Researcher: The target is the dinitrogenase iron-molybdenum cofactor protein from a Spirochaetales bacterium, with this sequence: MKKIAVASEGSRVSDHFGLCKDFMIYSVDGARINHVEMIANPGHKPCELPEFVETTGATTLITGSMGKAAAENFHRMGIEVILGVKGESEQAVQTYLKGELESSGNICDSWICEFFEN

The starting minibinder is: SYFSYLIRRTMELLERDEAEAKAFFKEALELFLEQVRRGLISEEERRRQLAALIEADREAMRAERERRRRQQ

Co-folded model of the target and the binder:
Amino acid sequence: MKKIAVASEGSRVSDHFGLCKDFMIYSVDGARINHVEMIANPGHKPCELPEFVETTGATTLITGSMGKAAAENFHRMGIEVILGVKGESEQAVQTYLKGELESSGNICDSWICEFFEN
Amino acid sequence: SYFSYLIRRTMELLERDEAEAKAFFKEALELFLEQVRRGLISEEERRRQLAALIEADREAMRAERERRRRQQ
């Protein structure tokens, strides 16, 4: 069963990966969402956020934006990153499962992103 | 304002040394986070203020790149 993580602010996709309130972890079977778990963002430390997301078992991460270093870390981990996403978290996952969610490459070039992501 | 000062000073340092600019910006963020730890700012307000700072930072960087382009 595949897991898809969304960096979330409430029920909505977070604009900034490092500042999300929670990660919503969707367990999916084909095009069906079977379960969702909310896991609190651990904060600035003690760990790098990409490594934390890896421990959830997610193979895809959806968010509004992300710093370059974090995106590179996810790439090395084999975790797909979808950027430029807005709106409701569940809708984003449903769109992704249809193969219709495309990444905009919305890299956050602010050092605040880097600070909270690494 | 504090955000304006932070951005301006970071841009000045970038002209000399990226590592120095990064260290300055990181230290300023640590001071802000200390206010959160002291309970002076709620976690929700922390997220709001940092998001606003990210957008201000990105806007300042865009404006600086645009100014440099027009001067070439």
């Amino acid at each position: 069963m595949k897991k898809i993580a969304v960096a979330s602010e409430g029920s909505r996709v977070s604009d900034h990966f490092g500042l999300c309130k929670d990660f919503m972890i969707y367990s999916v079977d084909g095009a069906r969402i079977n379960h969702v778990e909310m896991i609190a963002n651990p904060g600035h430390k003690p760990c790098e956020l990409p490594e934390f997301v890896e421990t959830t078992g997610a193979t895809t991460l959806i968010t509004g934006s992300m710093g370059k270093a974090a995106a590179e870390n996810f790439h090395r981990m084999g975790i797909e990153v979808i950027l430029g996403v807005k709106g409701e978290s569940e809708q984003a996952v449903q769109t992704y499962l249809k193969g219709e969610l495309e990444s905009s490459g919305n890299i956050c070039d602010s050092w605040i992103c880097e600070f909270f992501e690494n | 304002s504090y955000f304006s000062y932070l951005i301006r000073r970071t841009m000045e340092l970038l002209e000399r040394d990226e590592a120095e600019a990064k260290a300055f910006f990181k230290e300023a963020l640590e001071l802000f986070l200390e206010q959160v730890r002291r309970g002076l700012i709620s976690e929700e307000e922390r997220r709001r203020q940092l998001a606003a700072l990210i957008e201000a930072d990105r806007e300042a960087m865009r404006a600086e790149r645009e100014r440099r382009r027009r001067q070439q």

Modeller: Every structure and binding effect here is inferred by computation, not observed.

Researcher: Binder R46 only grazes target F116. Before I put R46S on the order sheet, does it hurt binding?

Modeller: No, it's predicted to help greatly, and this mutant becomes the working design. Serine makes no lasting target contact, but binder E30 gains a hydrogen bond to target H44 and a salt bridge to K45, and binder L33 meets H44. A couple of contacts elsewhere disappear. Removing the long arginine may let the neighbouring helix settle against that target loop.

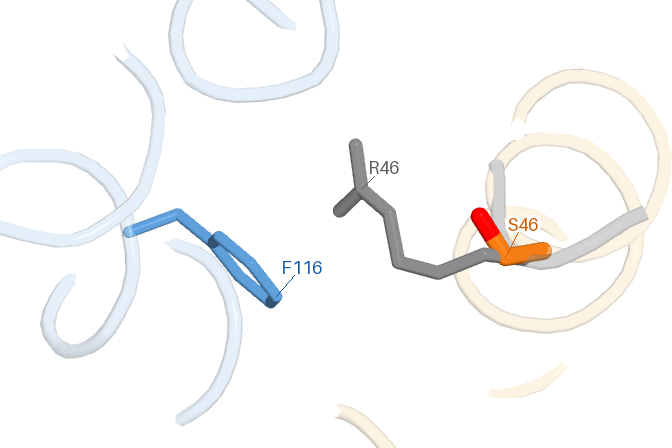
R46S near target F116, with the old side chain gray, the new one orange and target residues blue. These views use one predicted model apiece and draw its polar contacts as dashes; some don't hold up in repeat predictions, and the text doesn't count them.

Researcher: Binder R47 lies against target E9 and K21, forming a salt bridge with E9. What's the verdict on R47M?

Modeller: Unfavourable, with much weaker predicted binding. Methionine touches target L19 instead. It has length but no charge, so losing the E9 pairing is the likely cost.

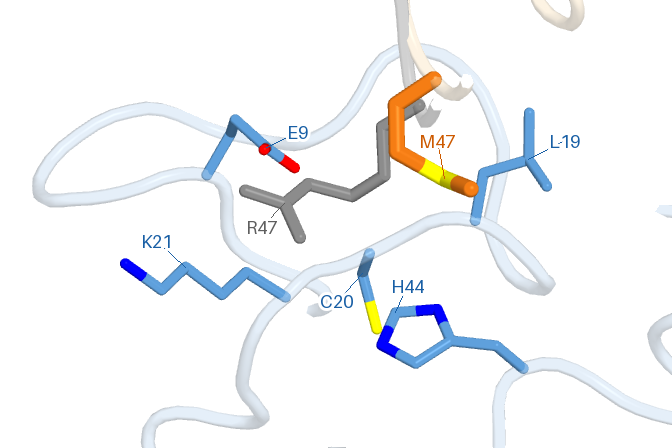
R47M with target E9, L19 and K21.

Researcher: Binder R58 hydrogen-bonds to the backbone of target I107, touches C108 and pairs with D109. Does R58W compromise binding relative to the working design?

Modeller: Yes, severely, in the prediction. The mutant has no reliable bound arrangement, so I can't describe new contacts. A rigid, neutral ring probably can't replace arginine's reach and charge along this loop.

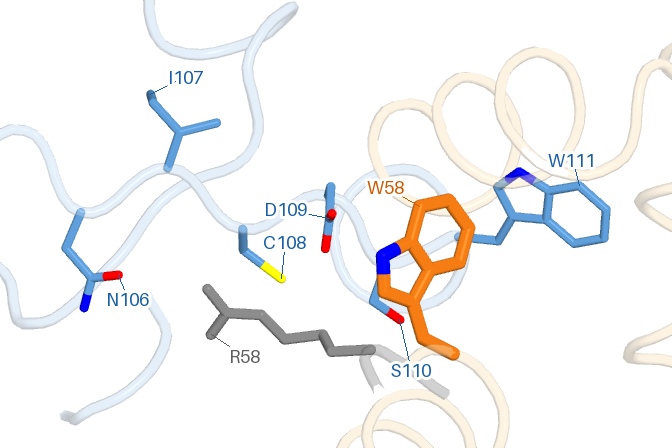
R58W laid onto the earlier design's pose, beside target I107, C108 and D109.

Researcher: Binder I54 nestles among target H16, L19, I112 and C113. Can I order I54Y without worrying about losing binding?

Modeller: No, binding is expected to drop. Tyrosine keeps H16 and I112 but trades L19 and C113 for C108 and S110. Binder L29 and L50 also lose hydrophobic contacts, suggesting the ring is too bulky here.

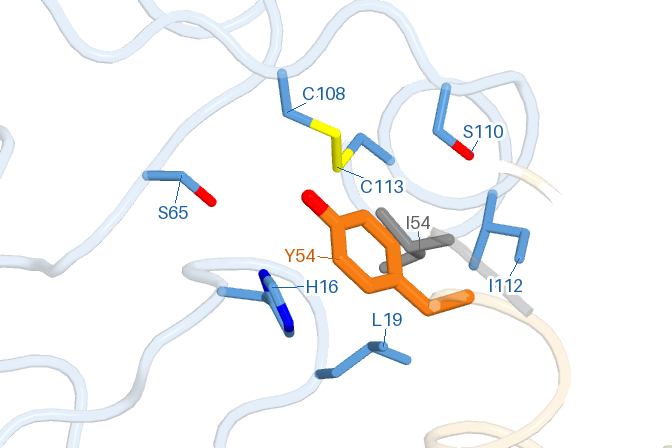
I54Y among target H16, L19, C108, S110, I112 and C113.

Researcher: Would I54Q, replacing that same isoleucine, hurt binding?

Modeller: Yes, predicted binding suffers. Glutamine keeps H16, L19 and I112 and adds a hydrogen bond to target S110, but loses C113. The new bond apparently doesn't repay putting a polar group in a largely hydrophobic site.

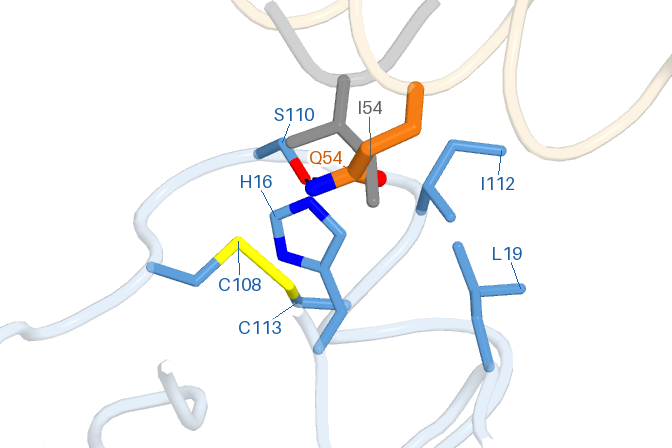
I54Q among target H16, L19, S110, I112 and C113.

Researcher: Binder A63, on the third helix, has no regular contact with the target. What's the verdict on A63V?

Modeller: Neutral, with predicted binding about unchanged. Valine doesn't engage the target either, which probably explains it. We keep alanine.

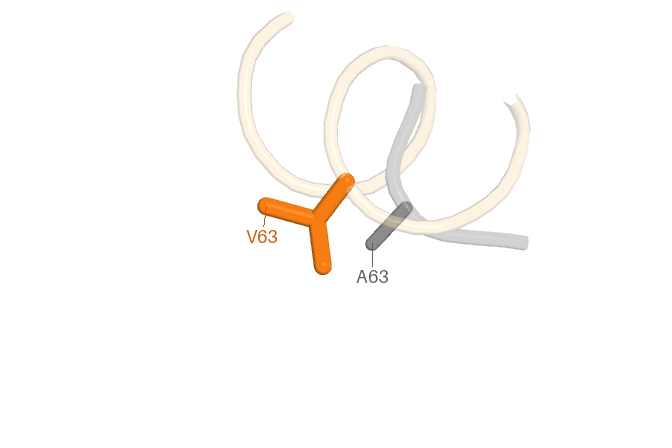
A63V, with no target residue close enough to draw.

Researcher: Back to binder I54, between target H16, L19, I112 and C113. Does I54D compromise binding?

Modeller: Yes, the computed loss is large. Aspartate hydrogen-bonds to target H16 and S110, but burying a charge beside L19 and I112 is probably costly. Tyrosine, glutamine and aspartate all lose C113, along with binder R58's bond to the target I107 backbone. I infer that both isoleucine's shape and its nonpolar character matter.

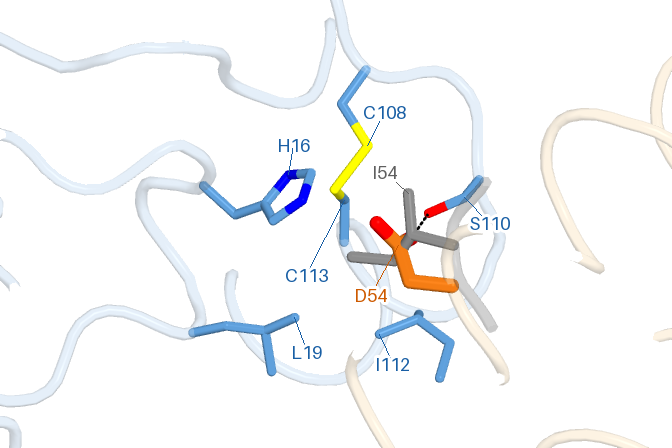
I54D among target H16, L19, S110, I112 and C113.

Researcher: Binder F25 rests on target W111 and I112. Can I order F25M without losing binding?

Modeller: Yes, binding is predicted to improve, and the edit joins R46S in the working design. Methionine keeps only I112, while binder L14 regains target W111, binder D57 meets I112 and binder M61 meets D109, although a couple of hydrogen bonds go. A flexible hydrophobic chain may let its neighbours fit better than the ring does.

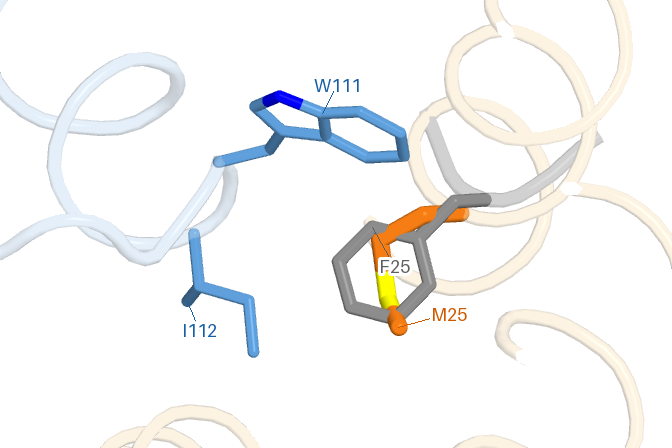
F25M beside target W111 and I112.

Researcher: Binder E30 now leans on target F115. Before I put E30Q on the order sheet, does it hurt binding?

Modeller: No, it's essentially neutral in the prediction. Glutamine is similar in shape and keeps the F115 contact, so the charge seems dispensable in this design. Glutamate stays.

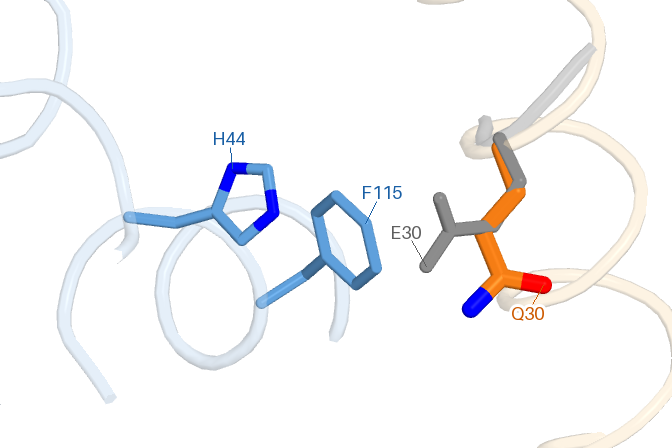
E30Q with target H44 and F115.

Researcher: Binder K22 lies along target W111. What's the verdict on K22F?

Modeller: Unfavourable: modelled binding weakens. Phenylalanine still touches W111, so the contacts don't explain the drop. Lysine's charge may matter, since it pairs with target E114 in the starting design, but that bridge is absent from the working design.

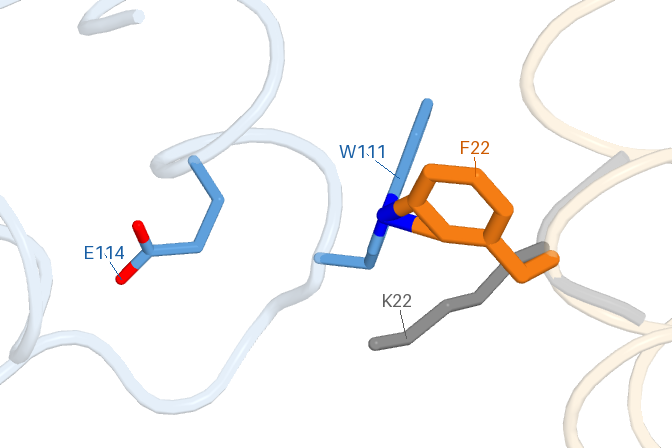
K22F near target W111 and E114.

Researcher: Binder F24 has no persistent target contact. Does F24L compromise binding relative to the working design?

Modeller: Yes, it's predicted to. Leucine also stays clear of the target. Binder M25 gains target W111, but binder A21 loses it, and binder K26 and E30 leave target F115. The phenylalanine may hold the second helix in position from within the binder.

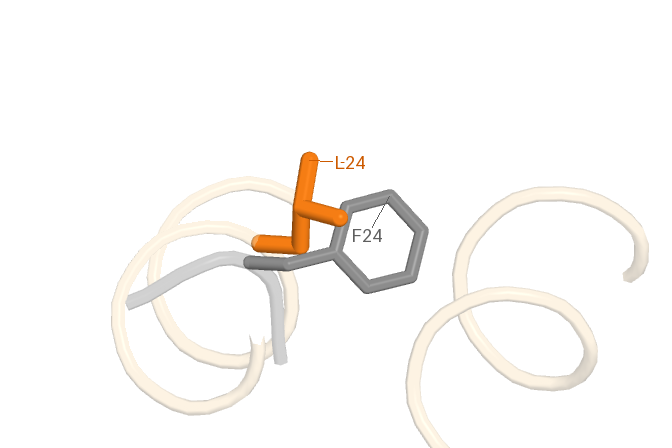
F24L, with no target residue near enough to show.

Researcher: Returning to binder K22 against target W111, can I safely order K22Q?

Modeller: No, predicted binding falls. Glutamine only brushes W111, and binder L14, E18 and A21 lose that ring while M25 and L29 pick it up. Since phenylalanine also fares worse, lysine's combination of a long flexible chain and a positive tip may be what suits this spot.

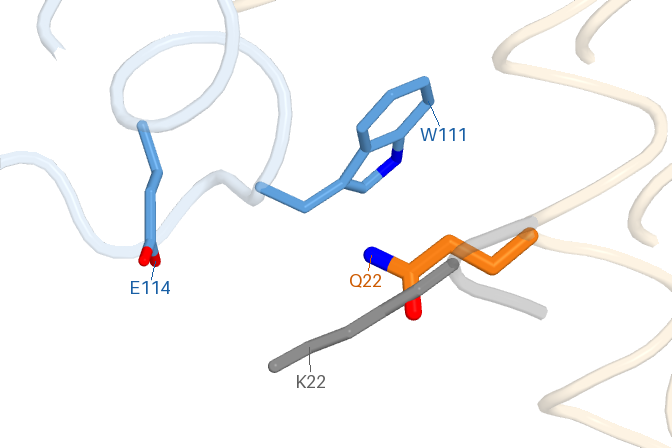
K22Q near target W111 and E114.

Researcher: Binder D57 hydrogen-bonds to target S110 and sits against S110 and I112. Does D57H hurt binding?

Modeller: No, it's predicted to help, so it enters the working design. Histidine keeps the S110 bond and touches W111 in place of I112, while binder M61 loses target D109. The ring plausibly suits the tryptophan, and dropping a negative charge near the acidic D109 may help too.

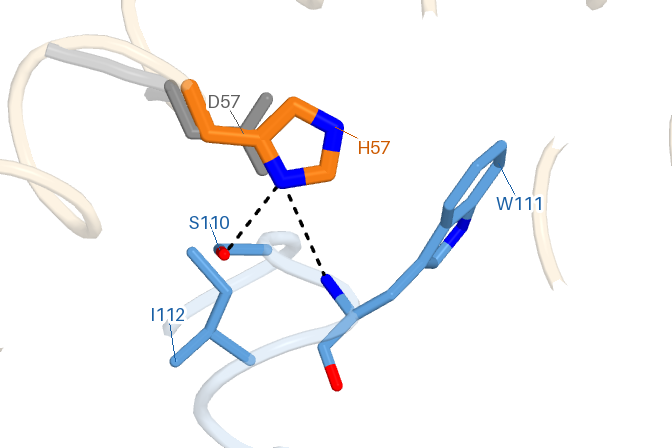
D57H beside target S110, W111 and I112.

Researcher: Binder K26 runs across target F115. What's the verdict on K26R?

Modeller: Neutral. Computed binding is about the same. Arginine keeps the F115 contact, presumably because either long, positive side chain can cover the ring. We keep lysine.

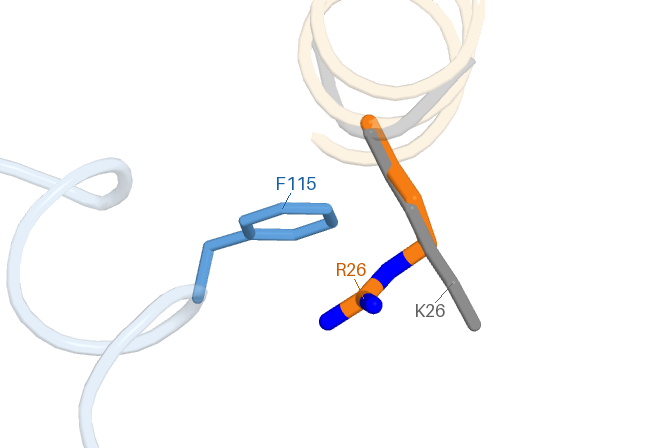
K26R against target F115.

Researcher: Binder R58 now hydrogen-bonds to target N106 and the I107 backbone, and touches C108. Does R58D compromise binding?

Modeller: Yes, predicted binding weakens. Aspartate keeps C108 and bonds to the backbone of target D109, but loses N106 and I107 and sits close to D109's negative charge. Binder E55 also ends up near target D15, another like-charge pair. Taken with the tryptophan mutant, this suggests the loop prefers a long, positive hydrogen-bond donor.

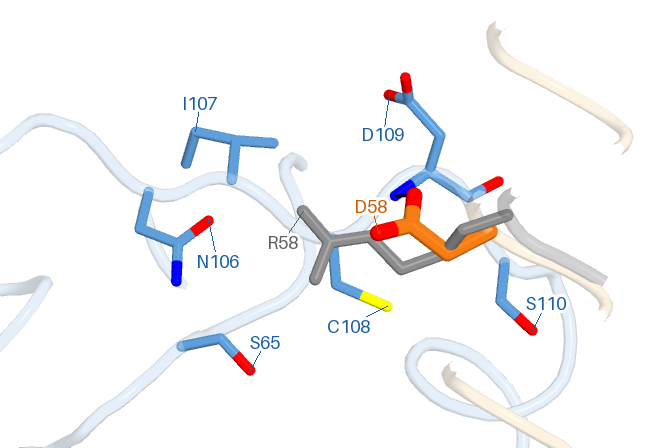
R58D beside target N106, I107, C108 and D109.

Researcher: Binder A21 touches target W111. Can I order A21L without worrying about losing binding?

Modeller: No, binding is expected to drop. Leucine doesn't hold the W111 contact, and binder T10, L14 and E18 lose it too, despite some gains elsewhere. The larger side chain probably crowds the space the tryptophan occupies.

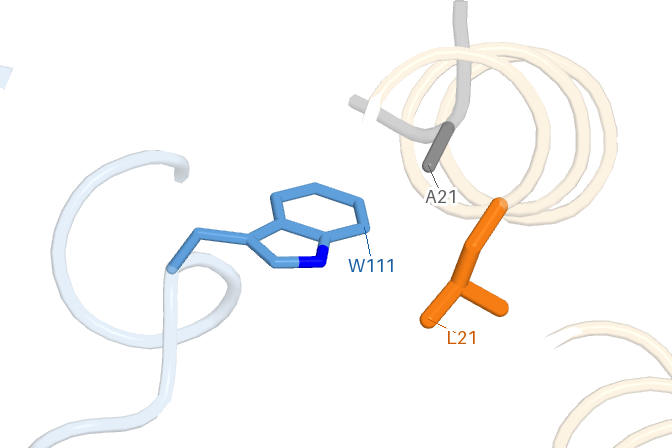
A21L near target W111.

Researcher: Which design comes out best overall?

Modeller: The one carrying R46S, F25M and D57H. It's predicted to bind far better than the start, with a confidently modelled interface. Its sequence is: SYFSYLIRRTMELLERDEAEAKAFMKEALELFLEQVRRGLISEEESRRQLAALIEAHREAMRAERERRRRQQ

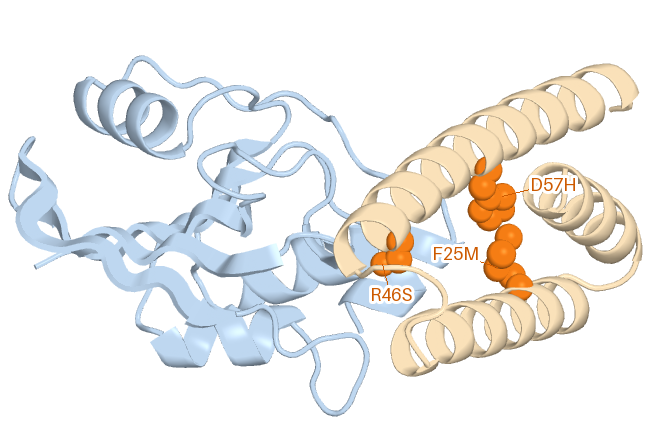
The final complex, with the target pale blue, the binder pale orange and side chains that differ from the start as orange spheres.

Researcher: So what does this target want from a binder?

Modeller: The predictions favour close cover of the target's hydrophobic W111, I112, F115 and F116. Binder T10, L14, E18, A21, K22 and M61 surround W111, with small alanine preferred at 21 and lysine at 22. Binder M25, L29, L33, L50 and L53 cover the rest, with flexible methionine preferred to phenylalanine at 25. Binder 54 does best as compact, nonpolar isoleucine, reaching target L19 and C113.

Around that patch, the predictions favour arginine at binder 47 for target E9, arginine at 58 for the target's N106 to D109 loop, and histidine at 57 for target S110 and W111. Serine beats arginine at binder 46, and conservative swaps are tolerated at 26, 30 and 63. They argue against extra bulk at 21, bulky or polar residues at 54, removing the positive side chains at 22, 47 or 58, and shrinking binder F24, even though it makes no lasting target contact.